A glutamate on a loop, flanked by a histidine and a glutamine, marked the centre of the site on this cupin domain-containing protein from a Terriglobia bacterium. The binder was an antibody Fv. Structures and changes in binding alike came from computation, and no experiment checked them.

Target sequence: MNRRDLLAAGAGLTLTCFPFRLASSLQASDERKHASDQGTARHPVLVRSGFTRKPNGADERAPSPSGMFDTEVVRSSDSEGRLAIFVFPPGDHHPYRGAPLHVHHEQDEWIYVMTGEFVAEVGGERMRLKPGDSLLMPMKVPHRWSVAQDSHCGAIHLYTPAGLMETEWASVAQSEDPKNQEARKAEFEKHGLTLLGEALNKEEIDRTL

Starting design: VH: QVQLKQSDAELVKPGASVKISCKASGYNFTSYFLHWVKQKPEQGLDWIGYINPASGFVKYNEKFKDKVTLTADKSSSTASMHLNSLTSEDSAVYFCKRSHYGSYYWGQGTTLTVSS VL: DILMTQSHKFMSTSVGDRVSITCKASQDVYILLAWYQQKPGRSPKVLIYSASLRYTGVPDRFTGSGSGTDFTLTISNVQSEDLTDYFCQQDLYDPETFGVGTKLELK

Folding the sequences together gives this model.
């Protein structure tokens, strides 16, 4: 029998719970705390608007302006590897910013448009995405996407299973050796992706709008 | 260091069933699919399928779906392949391999011999 | 299923030579192709992935090229330890499929 908490202890209402029949002291509480560190039930994860999760499980205020992978709201460790979820925060992003043509070996990717407009190409088919639209981009189907022009854009990106999507993704996108395309391709592979081609250009995006 | 350690060689009689295991270490077991591959002597390799340890989802090569059952145990970081109704055609070396993320990891192989 | 064809089951060469092993996919696999080396009784060992990326620790005498349907593994300055089996693999489509292999032998 678990010890009951006094909710709102300052409210003057007691109640409910207390104490376990077996647990009579704070020392018993301490012993259960040690045991629970080895088999604790999972907890909800709340990430407030404008915050991002860090590898250690803490939250920090996300940088401004936001990058594509700056706002992580569900990490692999939060979901036992089932999900990774990122927010592409609403904002004035660089025009035509997006992902180059690539394929995920093991992740389905789902996008939901919060604000502004995006263009996606999936399996060679281009489509315009408006606020409220969602799109499943399956694993092993090549795709690319971009912010449409200079609109105030925001979206949610979900990956399942999580894989390594939360690790060093920004560094992959910003390889420091632009003269060495082999190194850029190798970085994509380290994240379970194969880089196949370039991002959508302005003309391609504008033609789809 | 990433390792995939497979169970020992098996000698079994026709009609029996066998379980071949693959214990993973040195990485997060639920972050990668685990694949199984069959190699008969002096022949090419056949892809059997994969398991996603995170969800338990399995994809089989249609050729093997009635022969093989793939499972994974997250608590022991162990994937297993069950083969049923064994015949001499099942005699082969079986490998587990992890999905690559620019790095390739294969188990050492498990030799299955089906003999009367 | 995607058929991976290696046109020669056997190829004869001498130490110091340059040899090219070919692999043809029955449909476009982009660059999702790997080359493996396998010695008798051993697990396959990747040499090249994503058609042209040399795996860590692989000597630079091994070179991969091609995309789409036609792929080549080239071994320059063949060494005696290179006289073994080589096969290709595509992993864009399920089931993943392998070439039957090319055995490199001493002339």
């Amino acid at each position: 029998m678990n010890r009951r908490d006094l909710l709102a202890a300052g409210a003057g209402l007691t109640l409910t719970c207390f104490p376990f029949r077996l647990a009579s002291s704070l020392q018993a509480s301490d012993e259960r705390k040690h045991a629970s560190d080895q088999g604790t039930a999972r907890h909800p994860v709340l990430v407030r608007s404008g915050f991002t999760r860090k590898p250690n499980g803490a939250d920090e205020r996300a940088p401004s302006p936001s990058g594509m992978f700056d706002t992580e709201v569900v990490r692999s460790s939060d979901s036992e590897g089932r999900l990774a979820i990122f927010v592409f925060p609403p904002g004035d992003h660089h025009p035509y910013r997006g992902a180059p043509l690539h394929v995920h070996h093991e992740q389905d990717e789902w996008i939901y448009v919060m604000t502004g407009e995006f263009v996606a190409e999936v399996g060679g088919e281009r489509m315009r995405l408006k606020p409220g639209d969602s799109l499943l981009m399956p694993m092993k189907v090549p795709h690319r996407w971009s912010v449409a022009q200079d609109s105030h854009c925001g979206a949610i990106h979900l990956y399942t299973p999580a894989g390594l999507m939360e690790t060093e993704w920004a560094s992959v996108a910003q390889s420091e050796d632009p003269k060495n395309q082999e190194a850029r391709k190798a970085e994509f592979e380290k994240h379970g992706l194969t880089l196949l081609g370039e991002a959508l250009n302005k003309e391609e995006i504008d033609r789809t709008l | 260091q990433v390792q995939l350690k497979q169970s020992d060689a098996e000698l079994v009689k026709p009609g029996a069933s066998v379980k071949i295991s693959c214990k993973a270490s040195g990485y997060n077991f639920t972050s990668y699919f685990l694949h199984w591959v069959k190699q008969k002597p002096e022949q090419g390799l056949d892809w059997i399928g994969y398991i996603n340890p995170a969800s338990g989802f399995v994809k089989y090569n249609e050729k093997f779906k009635d022969k093989v059952t793939l499972t994974a145990d997250k608590s022991s970081s162990t994937a297993s392949m069950h083969l049923n109704s064994l015949t001499s055609e099942d005699s082969a070396v079986y490998f587990c391999k992890r999905s690559h993320y620019g790095s390739y990891y294969w188990g050492q192989g498990t030799t299955l011999t089906v003999s009367s | 299923d995607i058929l991976m064809t290696q046109s020669h089951k056997f190829m004869s060469t001498s130490v110091g030579d340059r040899v090219s092993i070919t692999c043809k996919a029955s449909q476009d696999v982009y660059i999702l192709l790997a080359w493996y080396q396998q010695k008798p009784g051993r697990s396959p060992k990747v040499l090249i992935y994503s058609a042209s990326l040399r795996y860590t620790g692989v000597p630079d005498r091994f070179t991969g090229s091609g995309s789409g349907t036609d792929f080549t593994l080239t071994i320059s300055n063949v060494q005696s330890e290179d006289l073994t089996d080589y096969f290709c693999q595509q992993d864009l489509y399920d089931p993943e499929t392998f070439g039957v292999g090319t055995k490199l032998e001493l002339k």

Heavy- and light-chain residues carry the prefixes H: and L:, with sequential numbering along each chain rather than an antibody scheme; target residues have no prefix. At the start, H:Phe33 and H:Tyr101 met that glutamate, Glu106, while the light chain covered Val103, Pro142, Thr194 and Leu196 and reached a helix at Glu189. Each variant was compared with the parent sequence, the best design up to that point.

With H:F33W and H:Y101E in place, the target was predicted to be engaged far worse than by the parent sequence. In CDR-H1, tryptophan kept the phenylalanine's contacts and added a hydrogen bond to the Glu106 backbone. In CDR-H3, glutamate gave up the tyrosine's hydrogen bonds to Glu106 and Gln107 and its packing against His191. It also brought a negative charge near Glu106, a plausible source of repulsion.

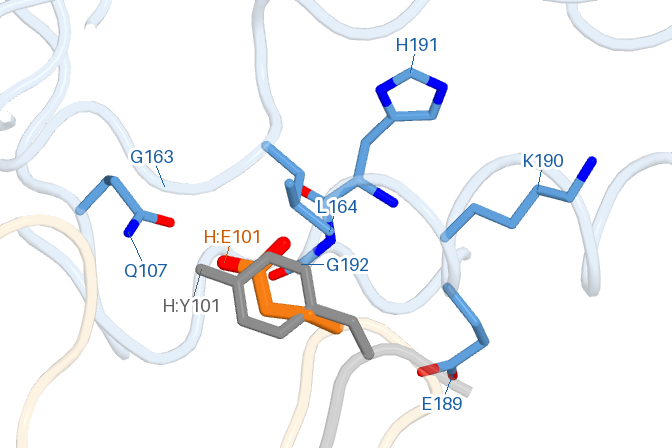
H:Y101E near Gln107, Leu164, His191 and Gly192, with the old side chain gray, the new one orange and target residues blue. Here and below, any dashes link polar atoms that lie close in one sampled model; the text follows the consensus of the predictions, so the two can differ.

H:Y32N with L:D94P appeared inconsequential for predicted binding. Asparagine in CDR-H1 left Leu164, where the tyrosine had rested, and only grazed Glu106. Proline in CDR-L3 removed a salt bridge to Lys140. Neither lost contact seemed essential, and the parent sequence stayed.

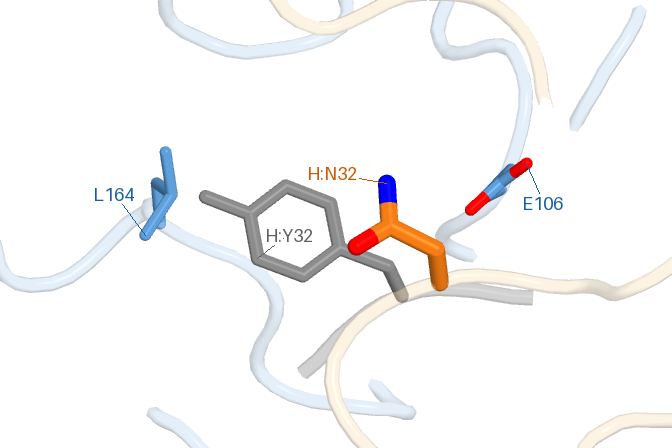
H:Y32N with Glu106 and Leu164.

There was reason to expect that H:F33P and H:Y101R made binding much weaker. The variant could not be placed reliably on the target, so its contacts offered no explanation. Both aromatic rings beside Glu106 were gone, and proline also lacks the backbone NH that other residues can donate to a hydrogen bond.

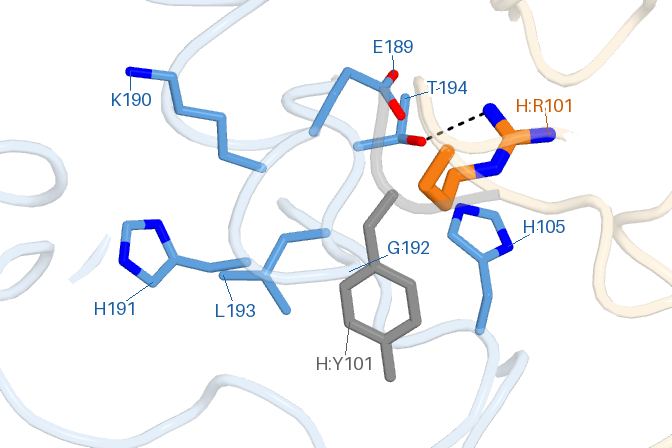
H:Y101R with His105 and the stretch from Glu189 to Thr194.

All told, the L:Y30F and L:L53K variant bound far more weakly in the prediction. Phenylalanine in CDR-L1 still lay against Pro142 and Leu196. Lysine in CDR-L2 traded the leucine's packing on Lys185 and Glu189 for a salt bridge to Glu189, while H:Tyr101 lost Leu164 and H:Tyr101's contact with His191 went too. An exposed ion pair may have been poor compensation for that packing.

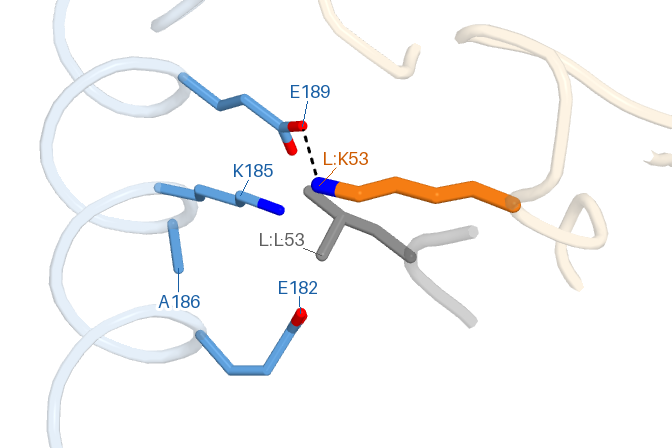
L:L53K beside Lys185, Ala186 and Glu189.

The predicted consequence of H:Y32F and H:G102S was strengthened binding. Phenylalanine held Leu164 as the tyrosine had. Serine in CDR-H3 kept the glycine's backbone hydrogen bond with Glu189, added one to the Lys190 backbone and packed against that residue. A small polar side chain plausibly suited this end of the helix, although its effect was not isolated. Both substitutions entered the parent sequence.

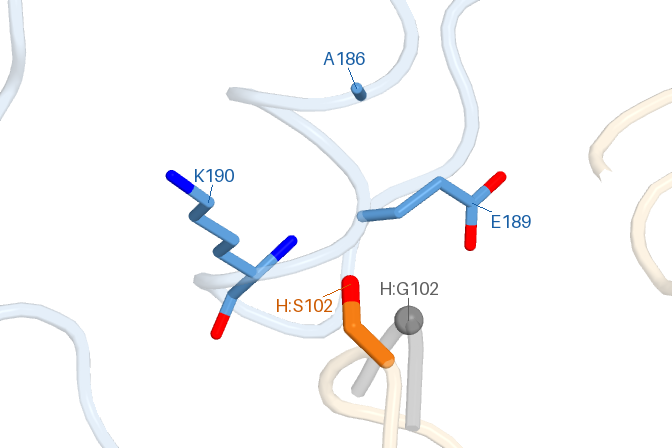
H:G102S with Ala186, Glu189 and Lys190.

Carrying H:S31Q and L:L92I, the binder was modelled to engage the target about as well as the parent sequence. The CDR-H1 serine had scarcely reached Gly81 and Gly163, whereas glutamine packed on Gly163 and hydrogen-bonded to its backbone and to Ser76. Isoleucine in CDR-L3 firmed up a marginal contact with Lys140. The added contacts brought no evident gain, and neither substitution was kept.

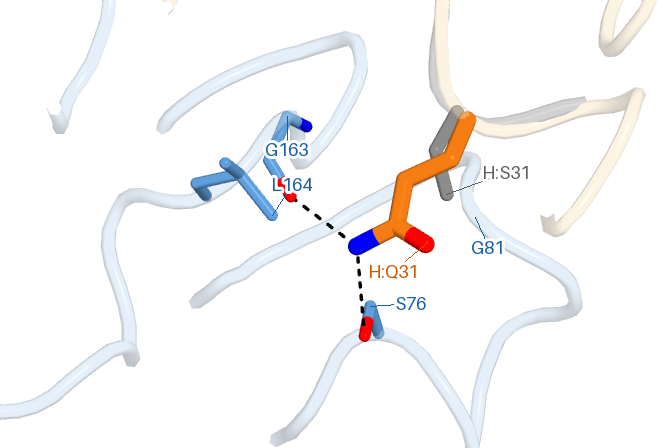
H:S31Q with Ser76, Gly81, Gly163 and Leu164.

H:A54Q together with L:I31Y appeared detrimental to computed binding. Glutamine in CDR-H2 lay against Arg82, as alanine had. In CDR-L1, isoleucine had covered Thr194 and Leu196, but tyrosine only brushed Leu196, and the hydrogen bond from L:Ser50 to Thr194 disappeared. The ring may have fitted this strand less well than the compact, branched side chain.

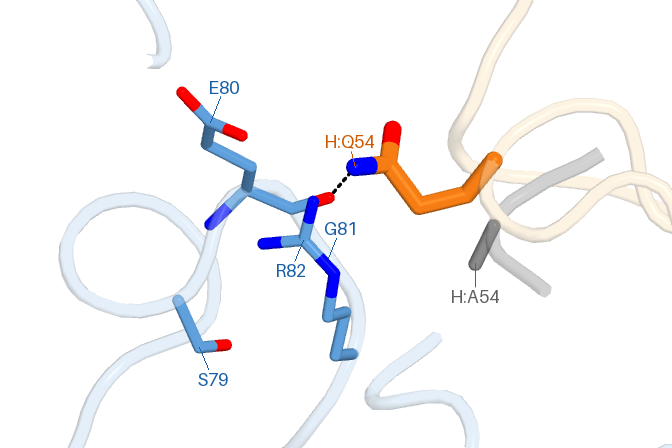
H:A54Q beside Glu80, Gly81 and Arg82.

H:Y101F and L:Y30N were expected to make binding weaker. Phenylalanine preserved most of the tyrosine's packing, apart from Lys190, and made a backbone hydrogen bond with Glu189. Asparagine kept Leu196 but lost Pro142. Either the missing hydroxyl at H:101 or the missing ring at L:30 could have been responsible.

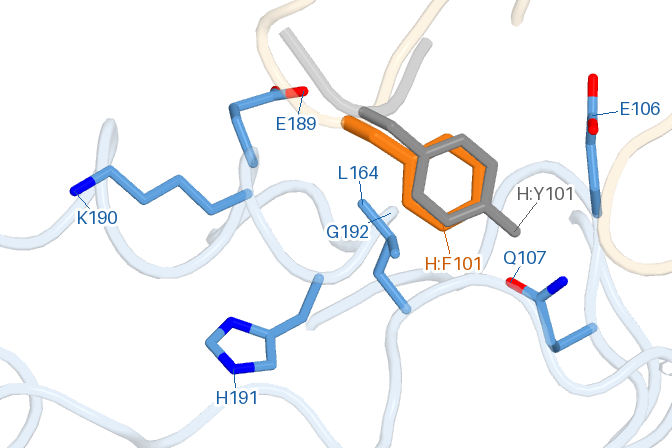
H:Y101F with Glu106, Gln107, Leu164 and His191.

Overall, the H:Y101N and L:Y30F variant was predicted to bind more weakly. Asparagine abandoned Gly163, Leu164, Lys190 and His191, hydrogen-bonding instead to His105, Glu189 and the Leu193 backbone. Its neighbour H:Ser102 lost its hold on Glu189 and Lys190. Since L:Phe30 retained the tyrosine's contacts, the rearranged CDR-H3 was the likelier cause.

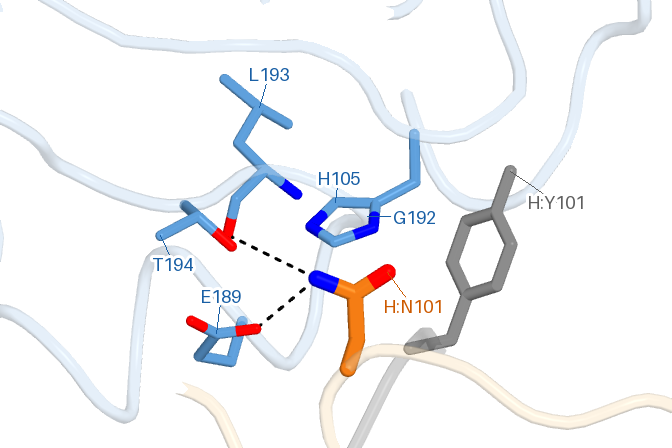
H:Y101N with His105, Glu189 and Leu193, the old binder laid onto the new pose.

For H:F33L with H:H100D, the computed consequence was greatly weakened binding. Leucine still packed on Glu106, Met139 and Pro161. Aspartate in CDR-H3 lost the histidine's contact with His105 and sat close to Glu106. As with H:Y101E, an acid beside this glutamate accompanied a large decline, which suggested repulsion, though both variants also replaced H:Phe33.

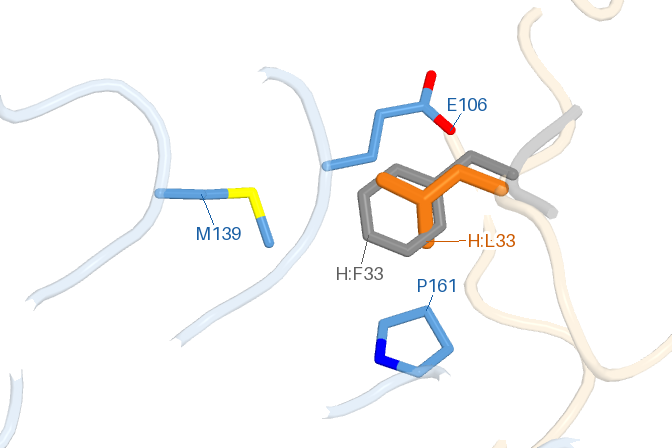
H:F33L with Glu106, Met139 and Pro161.

With H:H100S and L:S50R, predicted engagement was worse than with the parent sequence. Serine hydrogen-bonded to Glu106 but, like aspartate, no longer packed on His105. Arginine in CDR-L2 kept the hydrogen bond to Thr194, reached His105 and formed a salt bridge where the old serine had hydrogen-bonded to Glu189. These gains may not have offset the loss of the histidine ring or the cost of fitting a long, charged side chain.

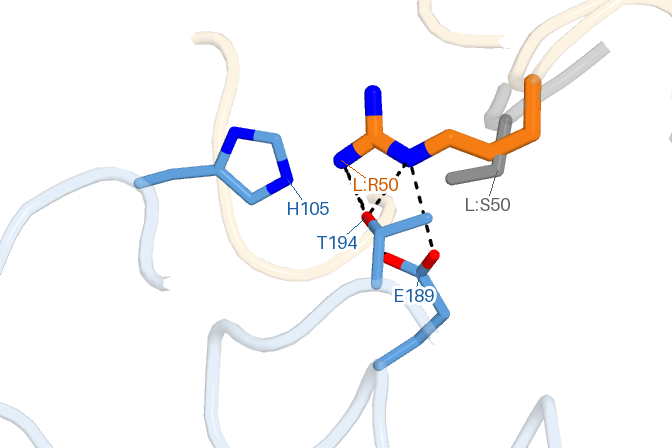
L:S50R with His105, Glu189 and Thr194.

H:S31K with H:A54L appeared beneficial to modelled binding. Lysine packed on Gly163 and hydrogen-bonded to its backbone and to Ser76, contacts beyond the serine's reach. Leucine extended the alanine's packing from Arg82 to Gly81. Glutamine at H:31 had made the same contacts without a gain, so the leucine or the lysine's charge may have mattered more. Both substitutions were carried forward.

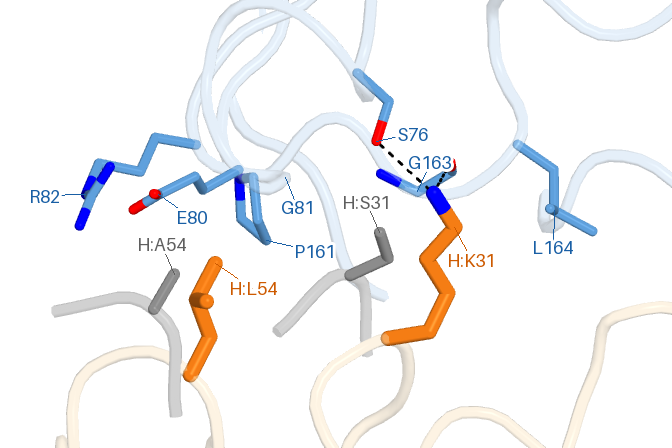
H:S31K and H:A54L with Ser76, Gly81, Arg82 and Gly163.

There were grounds to expect weaker binding from H:F33Y and H:L54T. Tyrosine kept the phenylalanine's contacts, adding Pro161 and a hydrogen bond to the Glu106 backbone. The shorter threonine held Arg82 but lost Gly81, and framework H:Lys74 came near the like-charged Arg82. Poorer coverage of this loop may have contributed.

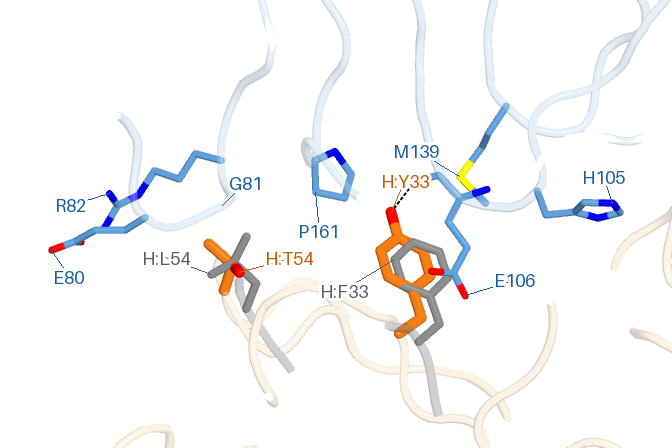
H:F33Y and H:L54T with Gly81, Arg82, Glu106, Met139 and Pro161.

On balance, the L:Y49H and L:L92P variant bound more weakly in the model. Histidine at the framework position still lay against Glu189, though L:Leu53 no longer did. Proline lost the leucine's packing on Pro142 and barely met Lys140. L:Asp94 gained a salt bridge to Lys140, which apparently did not repay the lost packing.

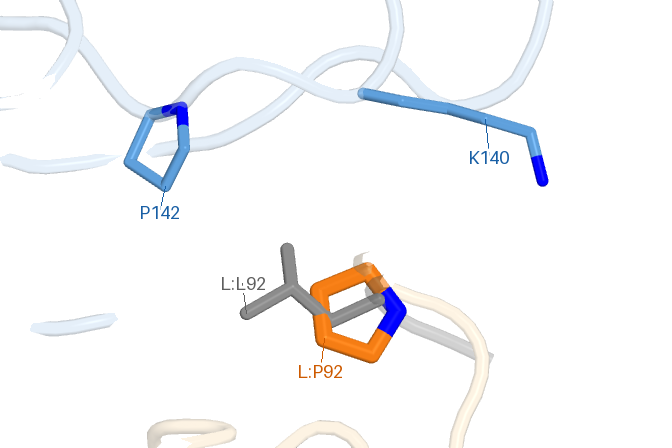
L:L92P with Lys140 and Pro142.

The expected consequence of H:L54F and L:L92A was weakened binding. Phenylalanine touched Arg82 but not Gly81, and H:Lys31 lost its hydrogen bond to Ser76. Alanine, like proline, gave up Pro142. Leucine seemed the better shape at both positions, although the pairing left their shares uncertain.

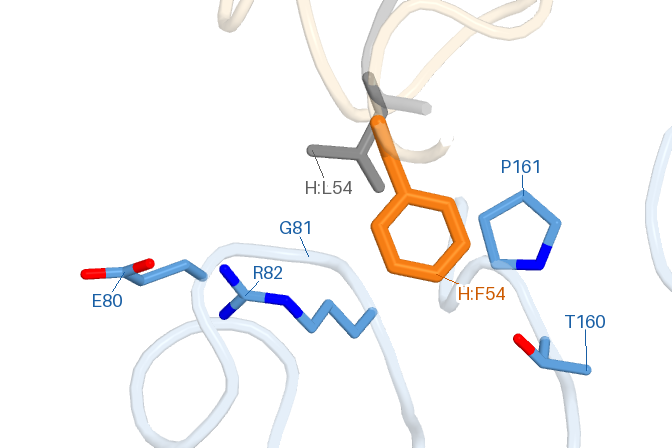
H:L54F with Gly81, Arg82 and Pro161.

The best design overall carried H:S31K, H:Y32F, H:A54L and H:G102S. It was predicted to bind far better than the starting design, and its interface was modelled with confidence.

Final design: VH: QVQLKQSDAELVKPGASVKISCKASGYNFTKFFLHWVKQKPEQGLDWIGYINPLSGFVKYNEKFKDKVTLTADKSSSTASMHLNSLTSEDSAVYFCKRSHYSSYYWGQGTTLTVSS VL: DILMTQSHKFMSTSVGDRVSITCKASQDVYILLAWYQQKPGRSPKVLIYSASLRYTGVPDRFTGSGSGTDFTLTISNVQSEDLTDYFCQQDLYDPETFGVGTKLELK

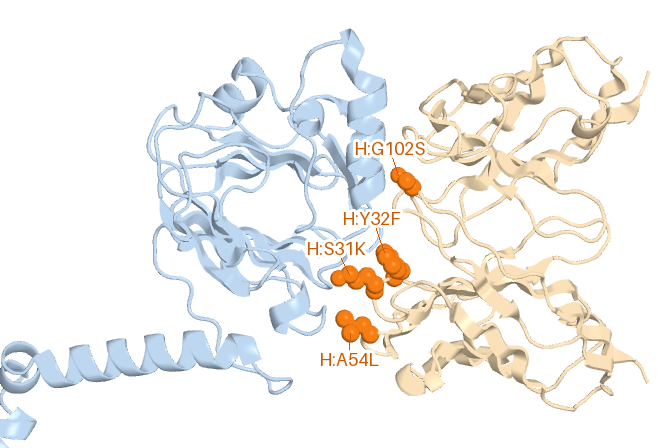
The whole final complex, with the target pale blue, the binder pale orange and side chains that differ from the start shown as orange spheres.

Because substitutions came in pairs, preferences at single positions remained inferences. At the centre, the predictions favored H:Phe33 against Glu106 and Met139, H:His100 against His105, and H:Tyr101 hydrogen-bonding to Glu106 and Gln107 while packing on Leu164 and His191. Every variant that replaced one of these fared worse. Around them, the predictions favored a small polar residue at H:102 for the Lys190 backbone, lysine at H:31 reaching Ser76 and Gly163, and leucine at H:54, the only residue tried there that covered both Gly81 and Arg82.

On the light chain, they favored keeping L:Tyr30, L:Ile31, L:Leu32 and L:Leu92 over the largely nonpolar surface of Val103, Pro142, Thr194 and Leu196, with L:Leu53 against the helix. They argued against acids near Glu106, against swapping L:Ser50 or L:Leu53 for a basic residue to pair with Glu189, and against giving up packing for a salt bridge to Lys140.